Shaping a minibinder for a bacterial transcription regulator

An arginine juts from a helix at this site, with leucine-rich surfaces and glycine-rich loops around it. It belongs to our target, a bacterial transcription regulator containing a diacylglycerol kinase catalytic domain. Every structure and binding outcome here is computed, and none is measured.

Target sequence: MRQSQDQNLRAPGPFFIVMNAGSGDKDADQREGAVRAVLTAGGRSFRLWRVTDIRRLPEVAREAVRLARQQQGTVVAAGGDGTINAVVQEVLPSGCPFGVLPQGTFNYFSRAHGIPVDTKEASALLLNGVLRPVQVGLVNQRPFLVNASLGLYPKLLERREVHKQRFGRHRLVALLSGFATLLAPPPQLVLALDDGGGSDVMHICTLVVDNNPLQLRQVGLPEERALQHGELAAIAVKARGAGQLISALALAALGKLGEAEGVEAFAFKRLTVNPLRPSRRIKVATDGEAKWMEPPLVFQAAPESLLLLVPPFAPMGDGGA

Starting binder, 63 residues: HESPAEKKKRRKPLLLKAGALLILAMFFADDDGDGDDEEDKEIYEMFMKEFRKVVKEIREIDN

Computed backbone of the complex, before any changes:
Amino acid sequence: MRQSQDQNLRAPGPFFIVMNAGSGDKDADQREGAVRAVLTAGGRSFRLWRVTDIRRLPEVAREAVRLARQQQGTVVAAGGDGTINAVVQEVLPSGCPFGVLPQGTFNYFSRAHGIPVDTKEASALLLNGVLRPVQVGLVNQRPFLVNASLGLYPKLLERREVHKQRFGRHRLVALLSGFATLLAPPPQLVLALDDGGGSDVMHICTLVVDNNPLQLRQVGLPEERALQHGELAAIAVKARGAGQLISALALAALGKLGEAEGVEAFAFKRLTVNPLRPSRRIKVATDGEAKWMEPPLVFQAAPESLLLLVPPFAPMGDGGA
Amino acid sequence: HESPAEKKKRRKPLLLKAGALLILAMFFADDDGDGDDEEDKEIYEMFMKEFRKVVKEIREIDN
Repeated sequence: MRQSQDQNLRAPGPFFIVMNAGSGDKDADQREGAVRAVLTAGGRSFRLWRVTDIRRLPEVAREAVRLARQQQGTVVAAGGDGTINAVVQEVLPSGCPFGVLPQGTFNYFSRAHGIPVDTKEASALLLNGVLRPVQVGLVNQRPFLVNASLGLYPKLLERREVHKQRFGRHRLVALLSGFATLLAPPPQLVLALDDGGGSDVMHICTLVVDNNPLQLRQVGLPEERALQHGELAAIAVKARGAGQLISALALAALGKLGEAEGVEAFAFKRLTVNPLRPSRRIKVATDGEAKWMEPPLVFQAAPESLLLLVPPFAPMGDGGA
Repeated sequence: HESPAEKKKRRKPLLLKAGALLILAMFFADDDGDGDDEEDKEIYEMFMKEFRKVVKEIREIDN
């Protein structure tokens, strides 16, 4: 009798795979070939879309979800945290089972759930993994898997995207843009924060709302436990100068963010954020993609869980909701 | 025999260097994994290599 399989739900039906690959991606053929080889050897039906134009990613994800619902299959995102987020925008409301083939530099979502970055191993996980519900964060109606942020980080993402569009991949221009960023004063936001216990006004350069227990552990913040109870973690950075901010970033990378001056962290179930200065919109980064949003910003765990394929002995970092 | 104040003074420029290296590396990171910036990946890894060296120096001071 296979009693252990009765406790572990496997991926149902065919796989519908959305793969992010730029037109210059030299390894895309090799990655796709590895995926096809593993799934074919495992006897599983699949369909794979290679998305070369990121603007088509939502459309392709919607088609993958439609087919997965029709055929009781599983949707798979192949890419970094931003690609995974884009596909999850469509998957989360559908309730479809979901899998990941990591391709990015950071892969915080995949790493938090024990998903290997090697394409062959990640493909084998699609065959042999188990489904677990995973907590998803919301800012208003927009899901995020890893974090959402205001202030400095969206501005840095904006500068990087402007650099890529305006100057191409010219190394000297990229370096000059990086140095200009180091010399710029950090942005300052005056925000009213309300977590249900009253409104508090803060002068901050960045607010990060985190849903990733690995990221919280890596920066050295104990609020990771809150993610197991349907909560999110807020990190408010009140640095006043570039040097203080640069040092705080270094301390975060060293796992010592709690030692940084001007950093405050707390857990919450629901956090309402309003800028005090007149503004119709504020830029918010979600899983590395910046977008203008209208205040008030409401942060909370989504009512839906993401049904994610993970190793049978995945890390205990999921939200467990 | 280095005092805590002397360690903090030696540590501070290394923290600034480490943080600066992270910011510079960000301009070359491939967050989406689309793979079309091969030269940027090499530059990213060069900055991260220097970052790790600086982290090692900080750890030696903290010991």

Each design edits the current lead, which at first is the starting binder. Edited residues are always the binder's.

Problem: Is predicted binding enhanced by Leu16 to Tyr with Asp37 to Pro?

Solution: No, essentially unaltered, so the lead stands. In the first helix, Leu16 touches the target's Gly243 and Ile246, while Tyr reaches only Gly243. In the loop, Pro37 gives up a salt bridge to target Arg169. These losses may be offset by a new backbone hydrogen bond from binder Ala29 to target Arg160.

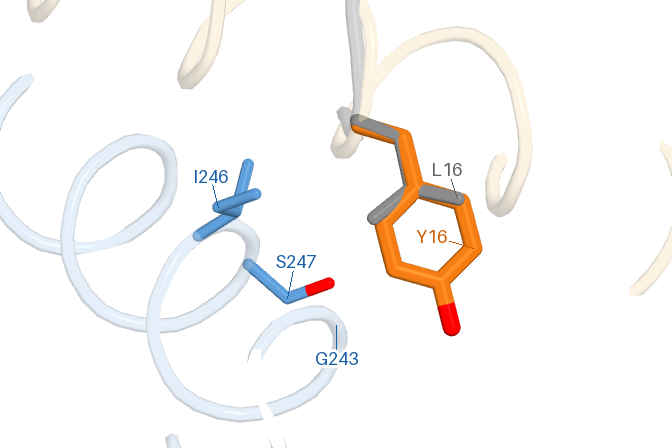
Leu16 to Tyr near target Gly243, Ile246 and Ser247, with the old side chain gray, the new one orange and target residues blue. Each close-up shows one of several predicted models, with close polar atoms joined by dashes; the text counts only contacts that most of the models share.

Problem: Suppose someone swaps Val55 to Ala. Would that be a predicted upgrade?

Solution: Yes, a large upgrade, and this becomes the current lead. Val55, in the second helix, rests against target Leu254, which Ala only grazes. Less contact does better, perhaps because a small, helix-friendly residue lets the binder settle more comfortably.

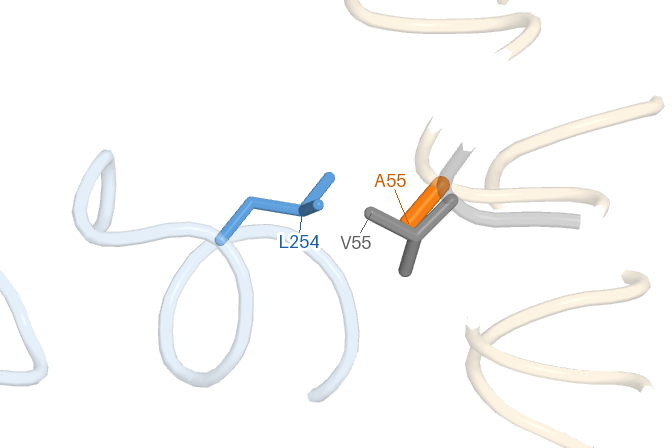
Val55 to Ala beside target Leu254.

Problem: Is predicted binding worse or better with Leu21 to Asn and Ala55 to Val?

Solution: Much worse, with no reliable placement of the binder. Restoring Val55 undoes the previous gain. Leu21 has no consistent target contact, so any further harm from Asn might come from weakening the binder's own helix.

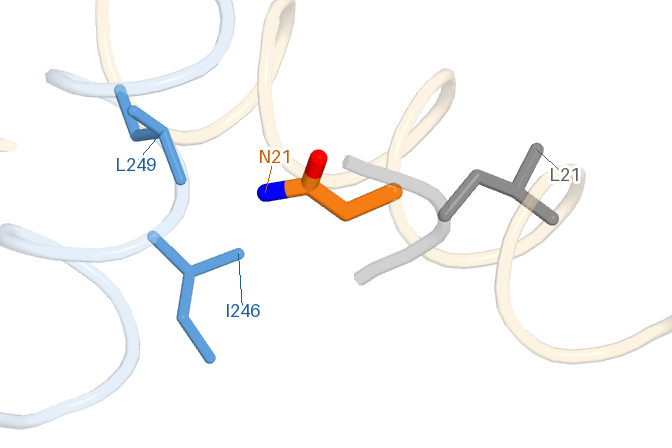
Leu21 to Asn, overlaid on the earlier pose, near target Ile246 and Leu249.

Problem: Will the target be bound less tightly after Arg11 to Val?

Solution: Yes, less tightly in the model. Arg11, in the first helix, forms a salt bridge with target Glu259, while Val holds no lasting contact. The bridge seems worth the nearby like charge of target Lys256.

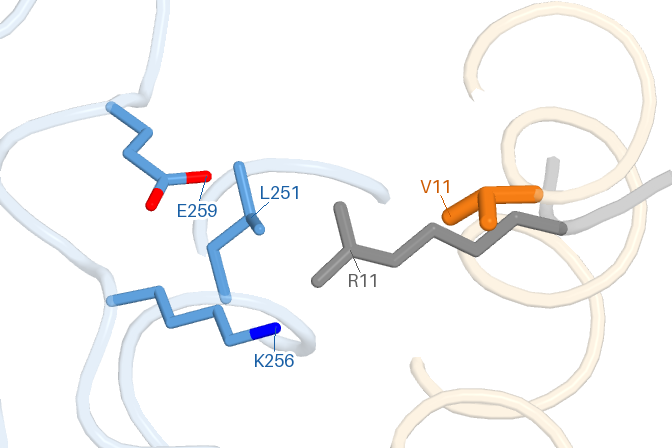
Arg11 to Val near target Leu251, Lys256 and Glu259.

Problem: Is Leu15 to Phe with Asp32 to Asn an upgrade over the current lead?

Solution: No, it's a large predicted downgrade, and the binder's position becomes uncertain. In the lead, Leu15 lies against target Ser247 and Leu251, and the loop's Asp32 hydrogen-bonds to target Gly80 and Thr83. This pair cannot separate the effects of added bulk and lost charge.

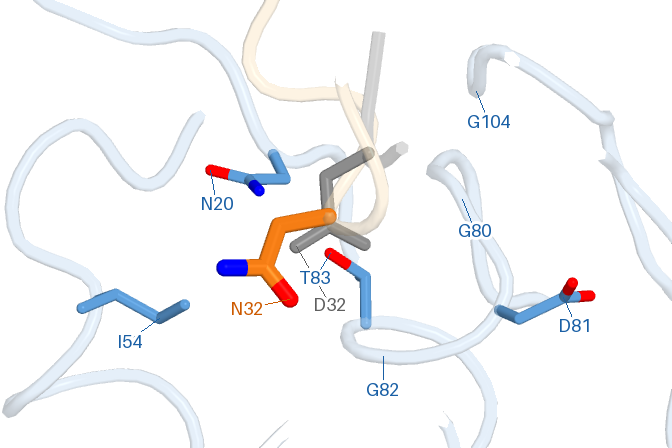
Asp32 to Asn near target Asn20, Gly80, Gly82 and Thr83.

Problem: Is predicted binding enhanced by the Leu22 to Pro variant?

Solution: No, greatly diminished, with no trustworthy docking. Leu22 sits against target Leu249. Proline lacks the backbone hydrogen a helix needs, so it probably disrupts the first helix as well as that contact.

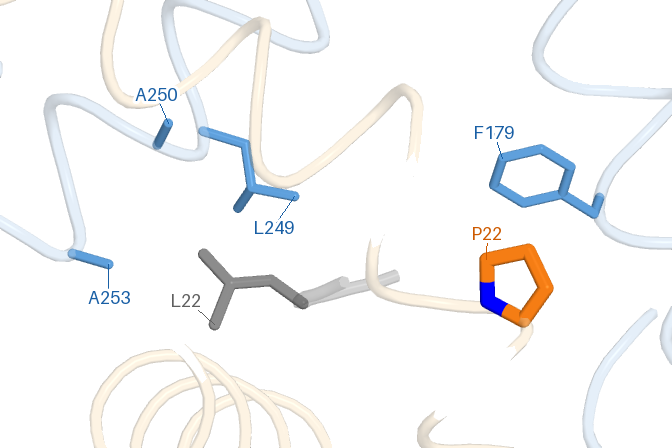
Leu22 to Pro, overlaid on the earlier pose, near target Phe179, Leu249 and Ala253.

Problem: Suppose we swap Leu16 to Glu and Leu24 to Val. Would that be an upgrade?

Solution: No, a predicted downgrade. Glu16 only brushes target Gly243 and Ile246, and Val24 scarcely reaches target Phe179, all surfaces the leucines cover. Either a charge or a shorter side chain could suit these nonpolar patches poorly.

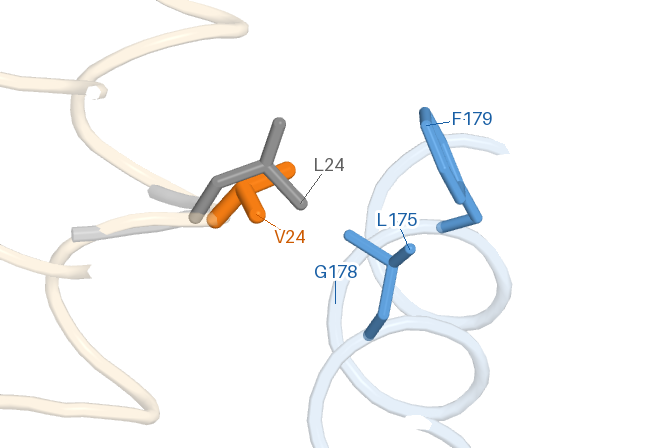
Leu24 to Val near target Leu175, Gly178 and Phe179.

Problem: Is modelled binding worse or better with Leu15 to Tyr?

Solution: Much worse. Tyr keeps the contacts with target Ser247 and Leu251 and adds Ala250 and Leu254, but binder Arg11 loses its bridge to target Glu259. The ring may be too bulky for this stretch of helix to seat properly.

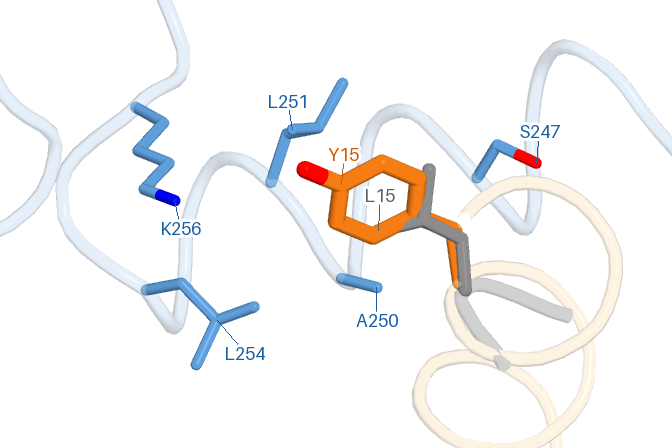
Leu15 to Tyr among target Ser247, Ala250, Leu251 and Leu254.

Problem: Will the target be bound less tightly after Phe27 to Asn and Ala55 to Pro?

Solution: Yes, far less tightly by prediction, and no dependable arrangement emerges. Asn removes a ring that leans on target Arg160, His163 and Gly178, while Pro may kink the second helix near target Leu254. Either could be responsible.

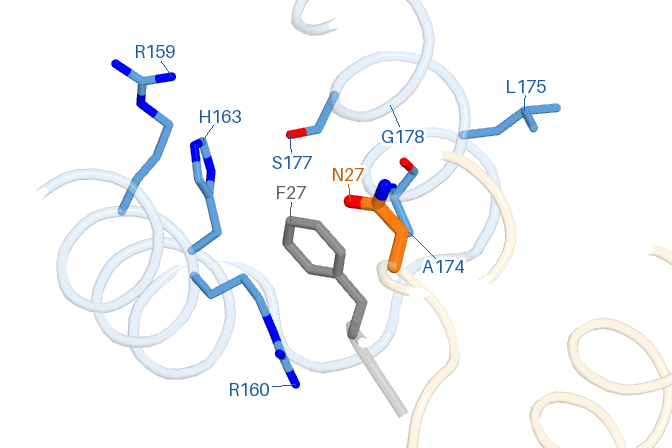
Phe27 to Asn, overlaid on the earlier pose, near target Arg160, His163 and Gly178.

Problem: Is Ala29 to Ile an upgrade over the current lead?

Solution: No, it's a predicted downgrade. The loop's Ala29 nestles against target Phe106. Ile trades that for a backbone hydrogen bond to target Arg160, and binder Asp31 loses its salt bridge to the same arginine. A larger side chain may fit this turn poorly.

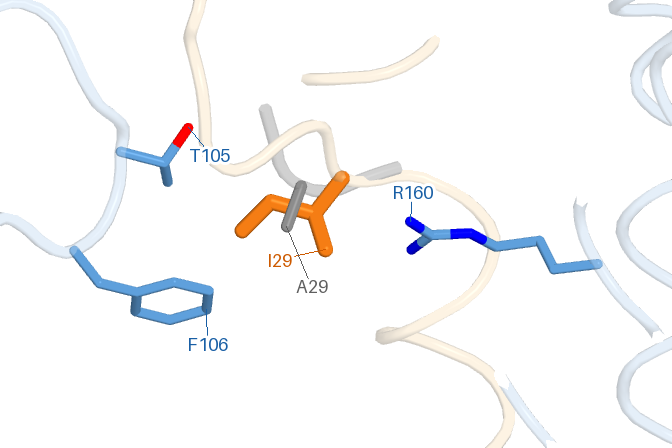
Ala29 to Ile near target Thr105, Phe106 and Arg160.

Problem: Is predicted binding enhanced by Phe28 to Leu with Asp31 to Tyr?

Solution: No, diminished. The binder shifts, and position 28 moves from target Leu175 to Arg171. Tyr31 abandons target Phe106 and the Arg160 salt bridge for Arg169, His170 and Ala174. These seem poor substitutes, though neither edit is tested alone.

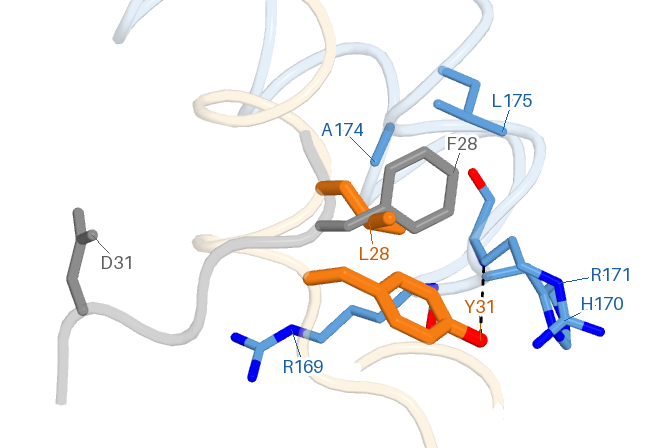
Asp31 to Tyr and Phe28 to Leu, with the old binder overlaid on the new pose, near target Arg169, His170, Arg171 and Leu175.

Problem: Suppose we swap Leu22 to Ile and Ala29 to Leu. Would that be an upgrade?

Solution: No, a modelled downgrade. Ile22 still meets target Leu249, and Leu29 keeps target Phe106 while adding a backbone bond to Arg160. The contacts leave the decline unexplained, although it echoes the earlier enlargement of Ala29.

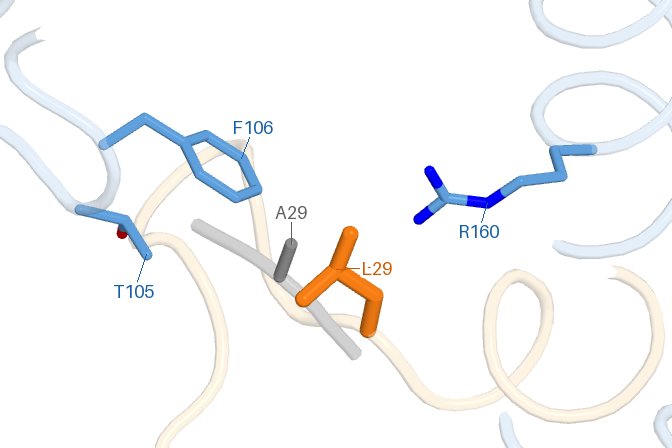
Ala29 to Leu near target Thr105, Phe106 and Arg160.

Problem: Is predicted binding worse or better with Asp40 to Glu and Ala55 to Met?

Solution: Much worse. In the second helix, Glu40 loses the salt bridge to target Arg171, and Met55 presses against target Ala253 and Leu254. Crowding at 55 would fit the result with Val, but the lost bridge may also count.

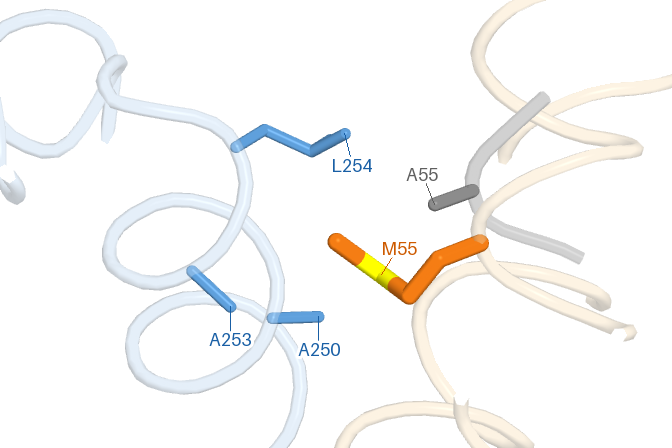
Ala55 to Met near target Ala250, Ala253 and Leu254.

Problem: Will the target be bound less tightly after Asp32 to Asn alone?

Solution: No, about equally tightly in the model, so the lead stands. Asn keeps hydrogen bonds to target Gly80 and Thr83 and adds one to Asn20. The charge appears dispensable here, which points to Phe15 as the likelier problem in the earlier pair.

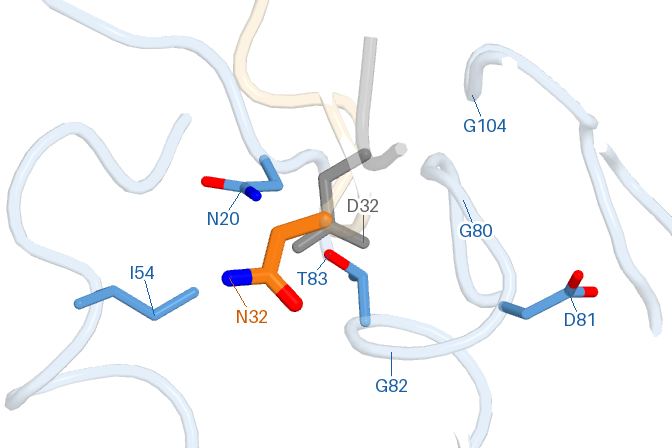
Asp32 to Asn near target Asn20, Ile54, Gly80 and Thr83.

Problem: Is Asp32 to Glu with Asp34 to Thr an upgrade over the current lead?

Solution: Yes, it's a predicted upgrade, and both edits carry forward. Glu32 extends the hydrogen bonding from target Gly80 and Thr83 to Asn20, Gly82 and Gln103. Thr34 settles against target Asn20, Ala21, Gly22 and Asp25, which Asp34 at most skims. Longer reach into the glycine-rich loop and less repulsion from target Asp25 could both help.

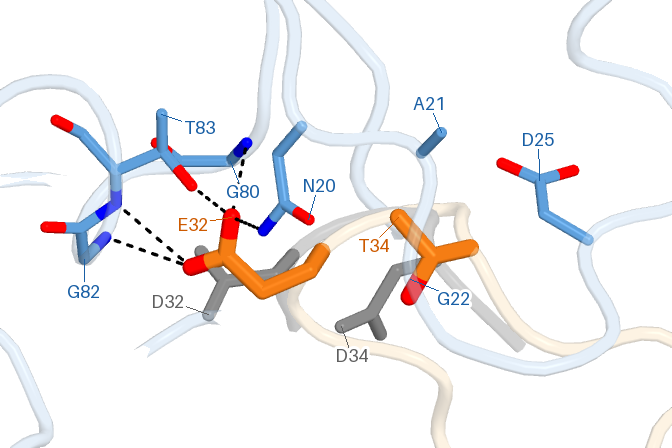
Asp32 to Glu and Asp34 to Thr near target Asn20, Asp25, Gly80, Gly82 and Thr83.

Problem: Is predicted binding enhanced by Ile23 to Phe with Asp62 to Ala?

Solution: No, greatly diminished. Phe23 keeps target Leu249 but exchanges Phe179 for Leu156, Thr181 and Leu182. Ala62 drops the salt bridge to target Lys256, and binder Asp37 and Asp40 lose theirs to target Arg171. Ring bulk, lost charge pairs or both may be responsible.

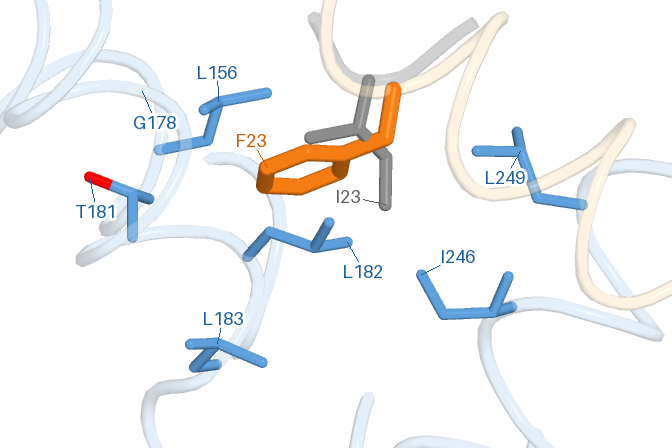
Ile23 to Phe near target Leu156, Thr181, Leu182 and Leu249.

Problem: Suppose we swap Ile23 to Leu and Met26 to Trp. Would that be an upgrade?

Solution: Yes, a predicted upgrade, and both edits are kept. Leu23 retains target Phe179 and trades Leu249 for Leu182 and Leu183. Trp26 preserves methionine's contact with target Leu156 and backbone bond to Arg160, while spreading across Phe106, Tyr153 and Leu157. The ring plausibly fills a roomy hydrophobic pocket, though the edits share the credit.

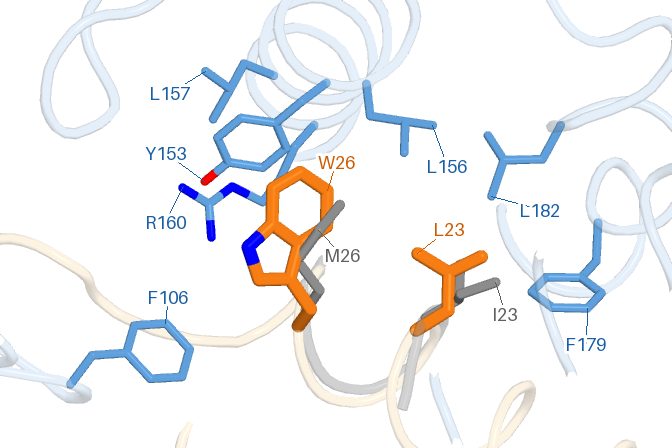
Met26 to Trp and Ile23 to Leu near target Phe106, Tyr153, Leu156, Arg160, Phe179 and Leu182.

This last lead is the best overall, combining Val55 to Ala, Asp32 to Glu, Asp34 to Thr, Ile23 to Leu and Met26 to Trp. It is predicted to bind far better than the start, with a confidently modelled interface.

Final sequence: HESPAEKKKRRKPLLLKAGALLLLAWFFADDEGTGDDEEDKEIYEMFMKEFRKVAKEIREIDN

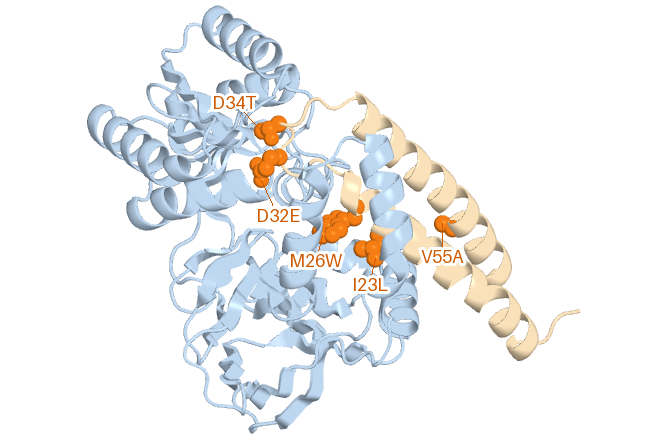
The final complex, with the target pale blue, the binder pale orange and side chains that differ from the start as orange spheres.

For this target, the predictions favor a hydrophobic face on the binder's first helix: leucines at 15, 16, 22, 23 and 24, Trp26 beside target Tyr153, and phenylalanines at 27 and 28. In the loop they favor a small Ala29, Glu32 hydrogen-bonding around target Gly80 to Thr83, and neutral Thr34. They also favor keeping binder Arg11, Asp31, Asp40 and Asp62 paired with target Glu259, Arg160, Arg171 and Lys256, respectively, although only Arg11 among these is tested alone. They disfavor aromatic rings at 15, extra bulk at 29 or 55, and proline within the helices.